# Mutations in a minibinder against a family I36 peptidase inhibitor

The target was a peptidase inhibitor of family I36 from Streptomycetaceae.

Target sequence: MHGFGYKRAAAAAAATAAGLLLGLAPTSASATSGPIAVDRGDSRCTTAGSLCVFETEWFTGRTALYRDVDTDCVTAPYGILANINMTDRPVTFYKNTDCTGPSTTEPAGNLHSWKSLGPMYSFHA

Starting binder sequence: MDIFEIIDELRALVESAADNANGEFELGGLRVKVKKIPEDDYTRYEFDLELADGEAPELSIILEVD

Structure prediction before any mutation:
Amino acid sequence: MHGFGYKRAAAAAAATAAGLLLGLAPTSASATSGPIAVDRGDSRCTTAGSLCVFETEWFTGRTALYRDVDTDCVTAPYGILANINMTDRPVTFYKNTDCTGPSTTEPAGNLHSWKSLGPMYSFHA
Amino acid sequence: MDIFEIIDELRALVESAADNANGEFELGGLRVKVKKIPEDDYTRYEFDLELADGEAPELSIILEVD
């Protein structure tokens, strides 16, 4: 899952700078798909483009699957102690529910079980 | 061998290990490179997985153990 993703038509397209700064609260839904509750071991957790988050260390406990994770903040369904990041981008996990506070960033292709940081409660790519 | 079976085997390795985790070994047809990194309050284990023929994407499994 390597090697090309940022290339997308470098120059593209945000041509329409209609985005005024003033209170342009994003009222549209996030592109992020999920959560989908799955069992541990669901093969979708290792499929390209997926992010799975786990309630307990060692990739166990309640498991939620997300796809198309983007820059919008996602509030976790529980405290996260492990993730499988099969997306093509880094994903940052945060202690607070609103993508603030202490954080850790998981590169693409990382499967990380963390105990020392304690549970994380939100994330974005 | 699927990735969750690999995770379970690596957990067993870490939980049973004496001091010899650094190095390289095979597990289920994968070449596994392991790095044991002591930290202040825990030990970080980084496992890099490759197919023996080198064709598959690399994955990194990172575990933290008290």

No experiment stands behind these structures or binding outcomes; all are computed predictions.

## p.Phe4Tyr

The model indicated impaired binding for p.Phe4Tyr. In the binder's first helix, Phe4 had nestled against target Arg40, Gly41, Cys45, Phe54 and Ile84. Tyrosine kept all but Cys45, while the binder's fourth strand lost contacts with target Phe59, Met86 and Gly109. The added hydroxyl probably fitted poorly in this partly hydrophobic pocket.

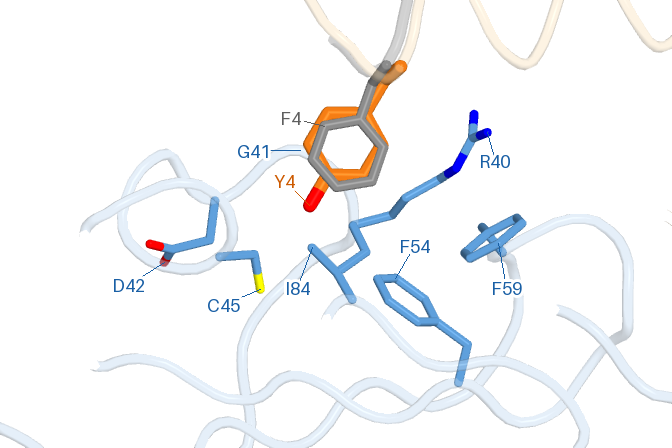
The p.Phe4Tyr site, with the old side chain gray, the new one orange, and target residues including Arg40, Cys45, Phe54 and Ile84 blue. These views use one predicted model apiece and draw its polar contacts as dashes; a bond that most other predictions lack is treated as absent in the text.

## p.Tyr42Arg

Predicted binding worsened with p.Tyr42Arg. The tyrosine, in a binder loop, had rested against target Ser116, whereas arginine found no lasting partner. The fourth strand again lost contacts with target Phe59, Met86 and Gly109. A flexible, charged chain may have been a poor substitute for the ring's flat surface.

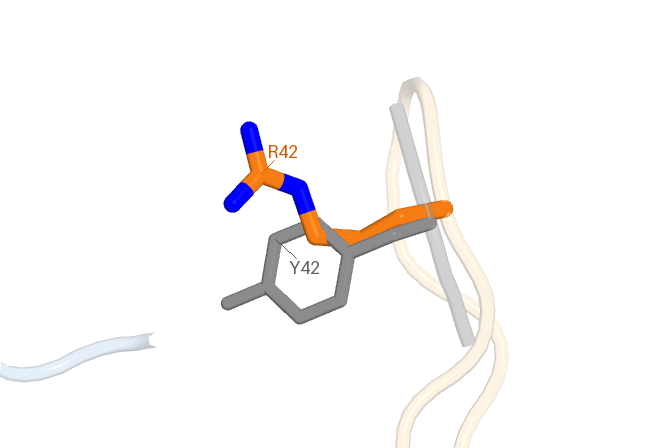
The p.Tyr42Arg site, with the earlier binder superimposed on the new pose.

## p.Asn20Leu

When placed in the working design, p.Asn20Leu shifted predicted binding favorably. Neither residue at this binder loop position engaged the target consistently, so the contacts did not explain the gain. Leucine may have acted through the binder's own fold. The mutation was carried forward.

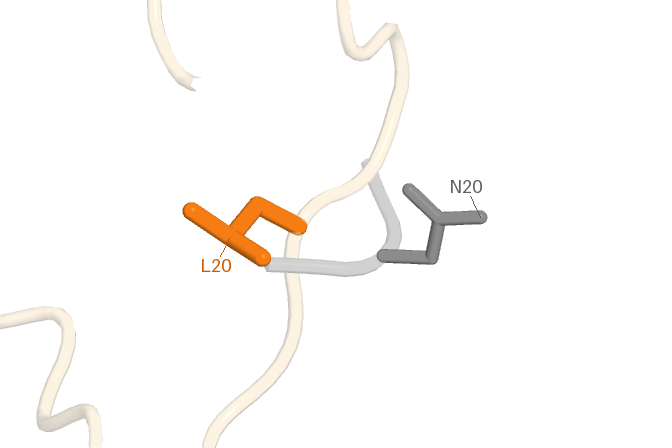
The p.Asn20Leu site in the binder.

## p.Arg11Val

The mutation p.Arg11Val was predicted to be strongly destabilizing for binding. Valine touched target Trp58 from the first helix, as arginine had, and binder Ile7 gained target Leu111. However, binder Val14, Leu63 and Glu64 lost their packing against target Trp58, Phe59 and Trp114, respectively. Short, beta-branched valine suits helices less well and may have altered how this one sat.

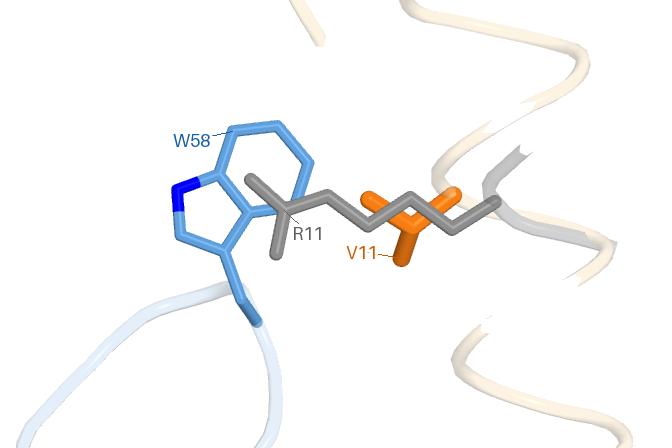
The p.Arg11Val site with target Trp58.

## p.Asp8Ser

The p.Asp8Ser mutant was modelled as a severely impaired binder. Asp8, in the binder's first helix, had formed a salt bridge with target Arg40. Uncharged serine made no lasting contact, the binder shifted, and its Phe4 also lost Arg40. The bridge probably helped hold that arginine against the ring.

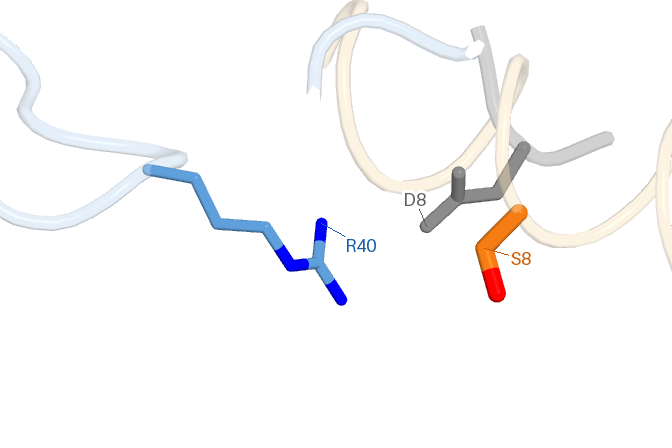
The p.Asp8Ser site with target Arg40.

## p.Phe4Thr

For p.Phe4Thr, the model returned greatly impaired binding. Threonine still reached target Arg40 and Gly41 from the helix, but no longer Cys45, Phe54 or Ile84. It was apparently too small to fill the hydrophobic part of the pocket.

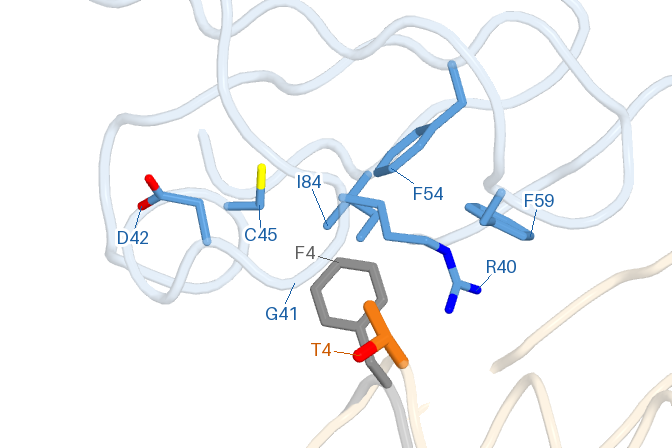
The p.Phe4Thr site with target Arg40, Gly41, Cys45, Phe54 and Ile84.

## p.Asp8Leu

Computed binding worsened sharply with p.Asp8Leu. The salt bridge to target Arg40 disappeared, as did the packing of binder Phe4 against that arginine. New contacts elsewhere, with target Ser113 and Lys115, did not compensate. Since both polar serine and helix-friendly leucine fared badly, the negative charge was probably what mattered.

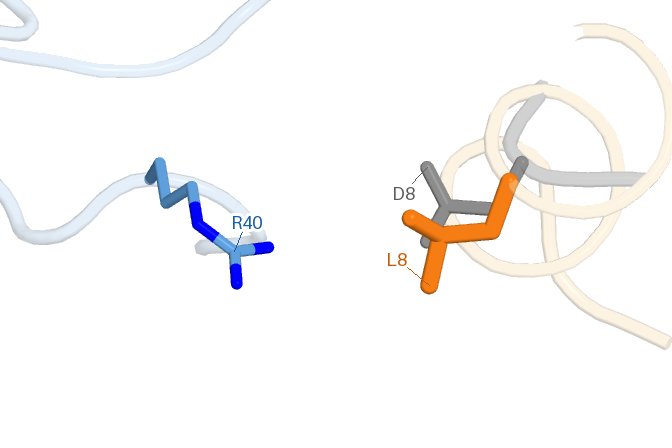
The p.Asp8Leu site with target Arg40.

## p.Glu15Phe

Introduced into the working design, p.Glu15Phe left predicted binding about where it was. Glu15 in the binder's first helix had only grazed target Trp58. Phenylalanine lay against that ring, but binder Val14 lost it, suggesting that one hydrophobic contact had merely replaced another. The mutation was not kept.

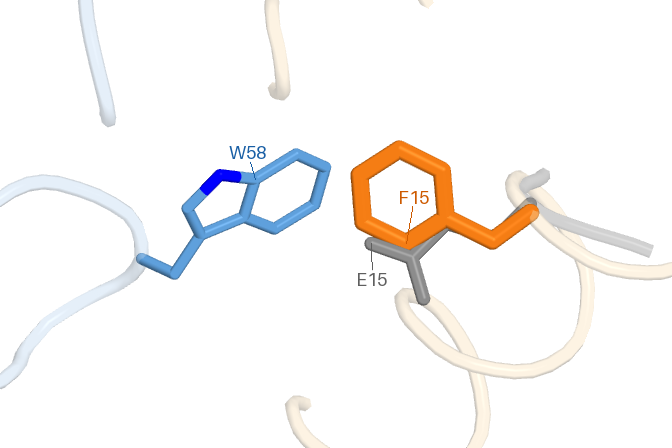
The p.Glu15Phe site with target Trp58.

## p.Leu63Arg

The computed verdict on p.Leu63Arg was that it destabilized binding. From the binder's fourth strand, leucine had pressed against target Trp58 and Phe59. Arginine held neither, and the binder moved, its Ile3 losing target Leu111 and its Tyr42 losing target Ser116. Burying a charge against this aromatic patch was probably costly.

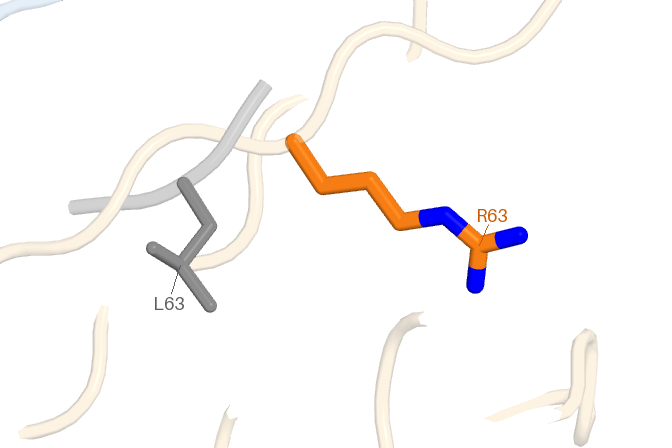
The p.Leu63Arg site, with the earlier binder superimposed on the new pose.

## p.Glu15Tyr

The p.Glu15Tyr mutant was predicted to be an impaired binder. Like phenylalanine, tyrosine turned a marginal contact with target Trp58 into steady packing. The contacts did not explain the decline, although the hydroxyl, the only difference between these aromatic residues, may have been awkward to accommodate.

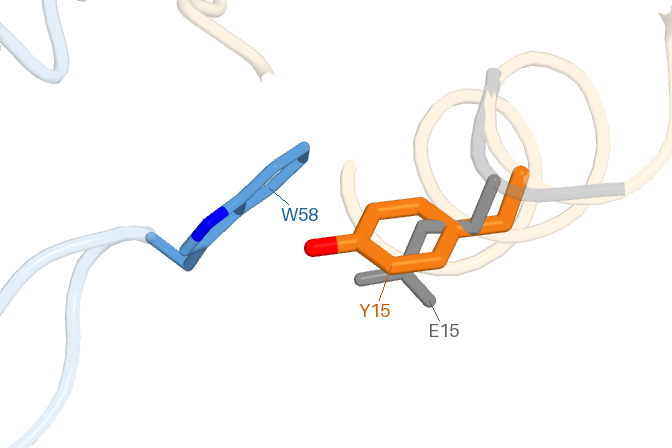
The p.Glu15Tyr site with target Trp58.

## p.Ile7Pro

Modelling of p.Ile7Pro gave severely impaired binding. Binder Ile7 had leaned on target Phe59, but the mutant could not be placed reliably on the target. Proline lacks the backbone amide hydrogen used in helical hydrogen bonding, so it probably distorted the helix carrying binder Phe4, Asp8 and Arg11.

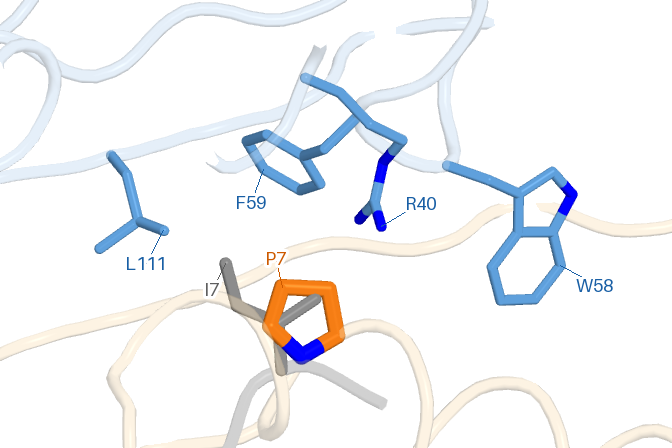
The p.Ile7Pro site with target Arg40, Trp58, Phe59 and Leu111.

## p.Arg11Met

Predicted binding fell steeply with p.Arg11Met. Arginine had lain against target Trp58, whereas the mutant yielded no trustworthy arrangement of the complex. Methionine is long and favors helices, so valine's shape alone could not account for the sensitivity of this position. Both replacements lacked the positive guanidinium group, which may have made a cation–pi interaction with the tryptophan.

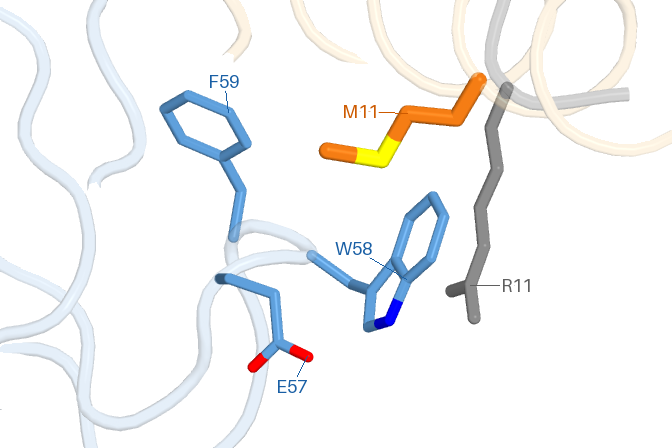
The p.Arg11Met site with target Glu57, Trp58 and Phe59.

## p.Phe4Gln

In the working design, p.Phe4Gln shifted modelled binding very unfavorably. Glutamine touched and hydrogen-bonded to target Arg40, including its backbone, but gave up target Gly41, Cys45, Phe54 and Ile84. Polar bonds apparently could not replace that packing. Together with tyrosine and threonine, it suggested a preference for a large, wholly nonpolar side chain.

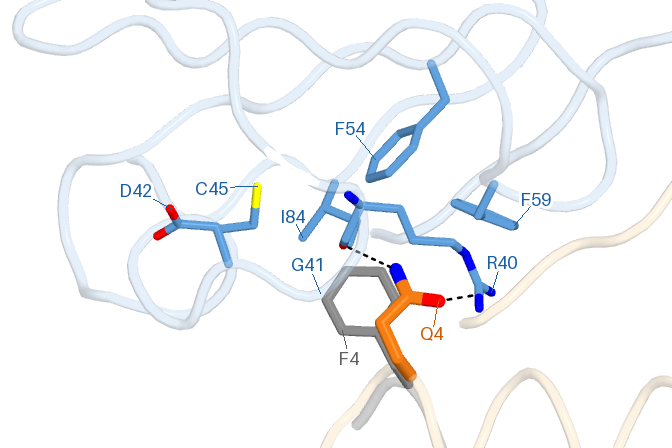
The p.Phe4Gln site with target Arg40, Gly41, Cys45, Phe54 and Ile84.

## p.Glu58Ala

The mutation p.Glu58Ala was computed to be destabilizing for binding. Glu58, in the binder's fourth strand, had only brushed target Gly109, and alanine had no regular partner. Along the strand, binder Leu59 lost target Met86, while binder Ser60 and Glu64 lost hydrogen bonds to target Gly109 and His112, respectively. The effect may therefore have been indirect.

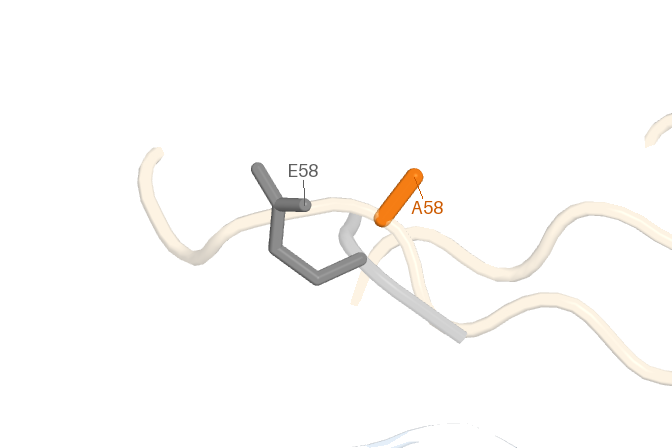
The p.Glu58Ala site, with the earlier binder superimposed on the new pose.

## p.Val65Ile

The prediction classed the p.Val65Ile mutant as a poorer binder. Valine, near the end of the fourth strand, had contacted target Trp58, but isoleucine did not do so consistently. The strand also lost contacts with target Met86, Gly109 and His112. Even one extra carbon may have disturbed its seating.

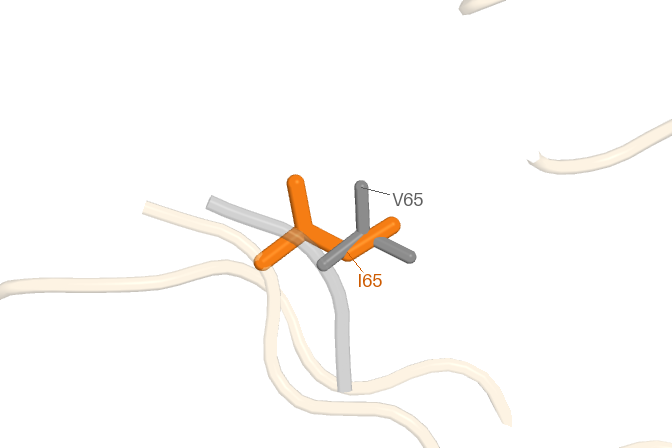
The p.Val65Ile site, with the earlier binder superimposed on the new pose.

## p.Ser60Thr

The model indicated improved binding for p.Ser60Thr. Both residues made the same backbone hydrogen bonds from the fourth strand to target Gly109 and Leu111, so no new contact explained the gain. Beta-branched threonine favors an extended backbone and may have steadied the existing strand pairing. It joined p.Asn20Leu in the working design.

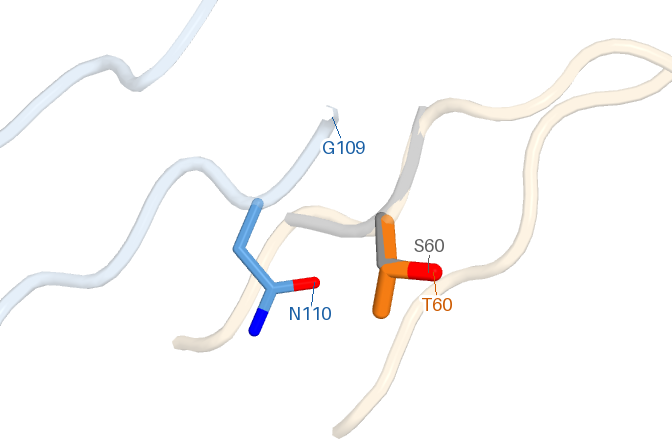
The p.Ser60Thr site with target Gly109 and Asn110.

## p.Leu30Phe

Predicted binding improved with p.Leu30Phe. Leucine in the binder's second strand had made no sustained contact, whereas phenylalanine reached the target's own Phe4, in a loop near its amino terminus. Binder Glu64 also regained a backbone hydrogen bond with target Ser113, seen in the starting design. The larger ring probably extended the hydrophobic interface, and the mutation was retained.

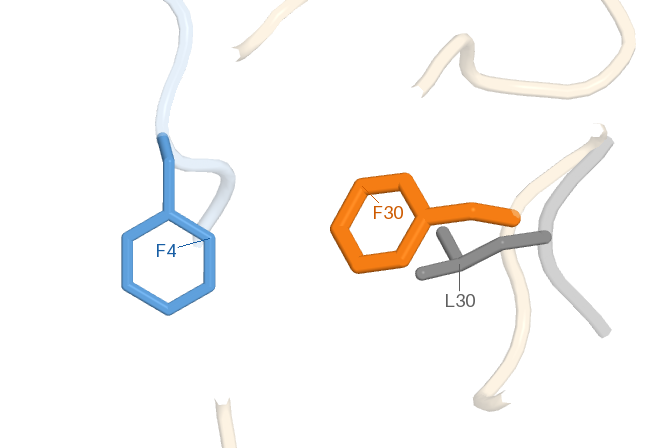
The p.Leu30Phe site with target Phe4.

## p.Glu9Arg

Added to the working design, p.Glu9Arg left computed binding essentially unchanged. Neither side chain at this first-helix position engaged the target steadily, which probably explained why a charge reversal was tolerated beside the sensitive binder Asp8. The mutation was not carried forward.

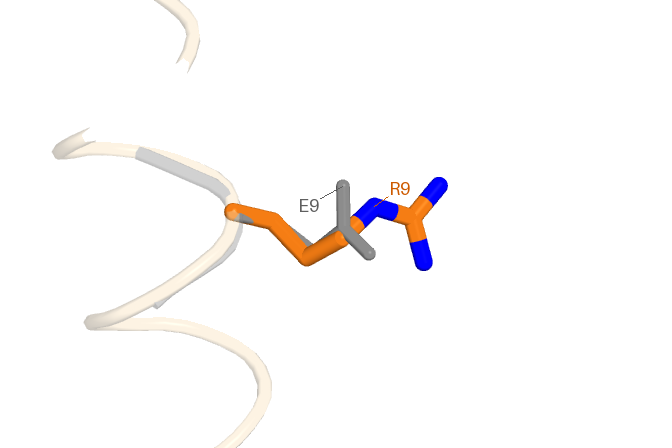
The p.Glu9Arg site in the binder.

## The final design and the target's preferences

The best design combined p.Asn20Leu, p.Ser60Thr and p.Leu30Phe. It was predicted to bind far better than the starting design, and its interface was modelled with confidence.

Final binder sequence: MDIFEIIDELRALVESAADLANGEFELGGFRVKVKKIPEDDYTRYEFDLELADGEAPELTIILEVD

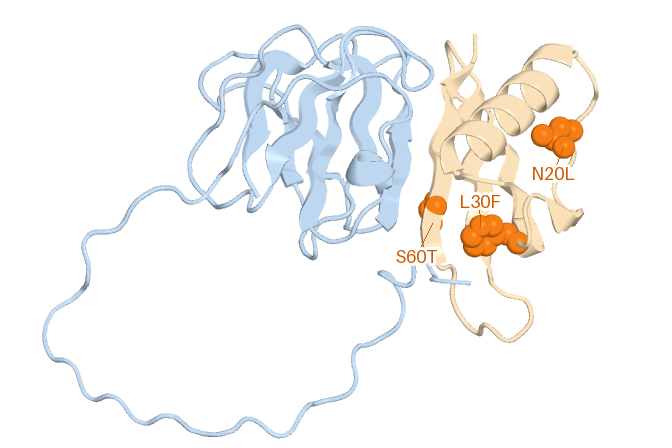
The whole final complex, with the target pale blue, the binder pale orange, and the side chains from p.Asn20Leu, p.Leu30Phe and p.Ser60Thr as orange spheres.

The final model also engaged the target's amino-terminal segment. Binder Ile3, Phe30, Glu58 and Leu59 gathered around target Phe4, and binder Asp53 and Glu58 formed salt bridges with target Arg8. Of these contacts, only that of Phe30 could be traced to a single mutation.

The predictions favored a binder that presented a helix and a strand together. On the helix, they favored a nonpolar aromatic ring at position 4 for the target's Cys45, Phe54 and Ile84 pocket, a helix-compatible hydrophobic residue at 7 for target Phe59, a negative charge at 8 for target Arg40, and arginine at 11 for target Trp58. The strand paired with the backbone of target Gly109, Leu111 and Ser113, and fared best with glutamate at 58, threonine at 60, leucine at 63 and valine at 65. Elsewhere in the binder, the predictions preferred aromatic rings at 30 and 42 and leucine at 20.

They disfavored smaller or more polar residues at binder position 4, loss of charge at 8 or 11, proline within the helix, a positive charge at 63 and extra bulk at 65. Adding a ring at 15 against target Trp58 brought no predicted benefit.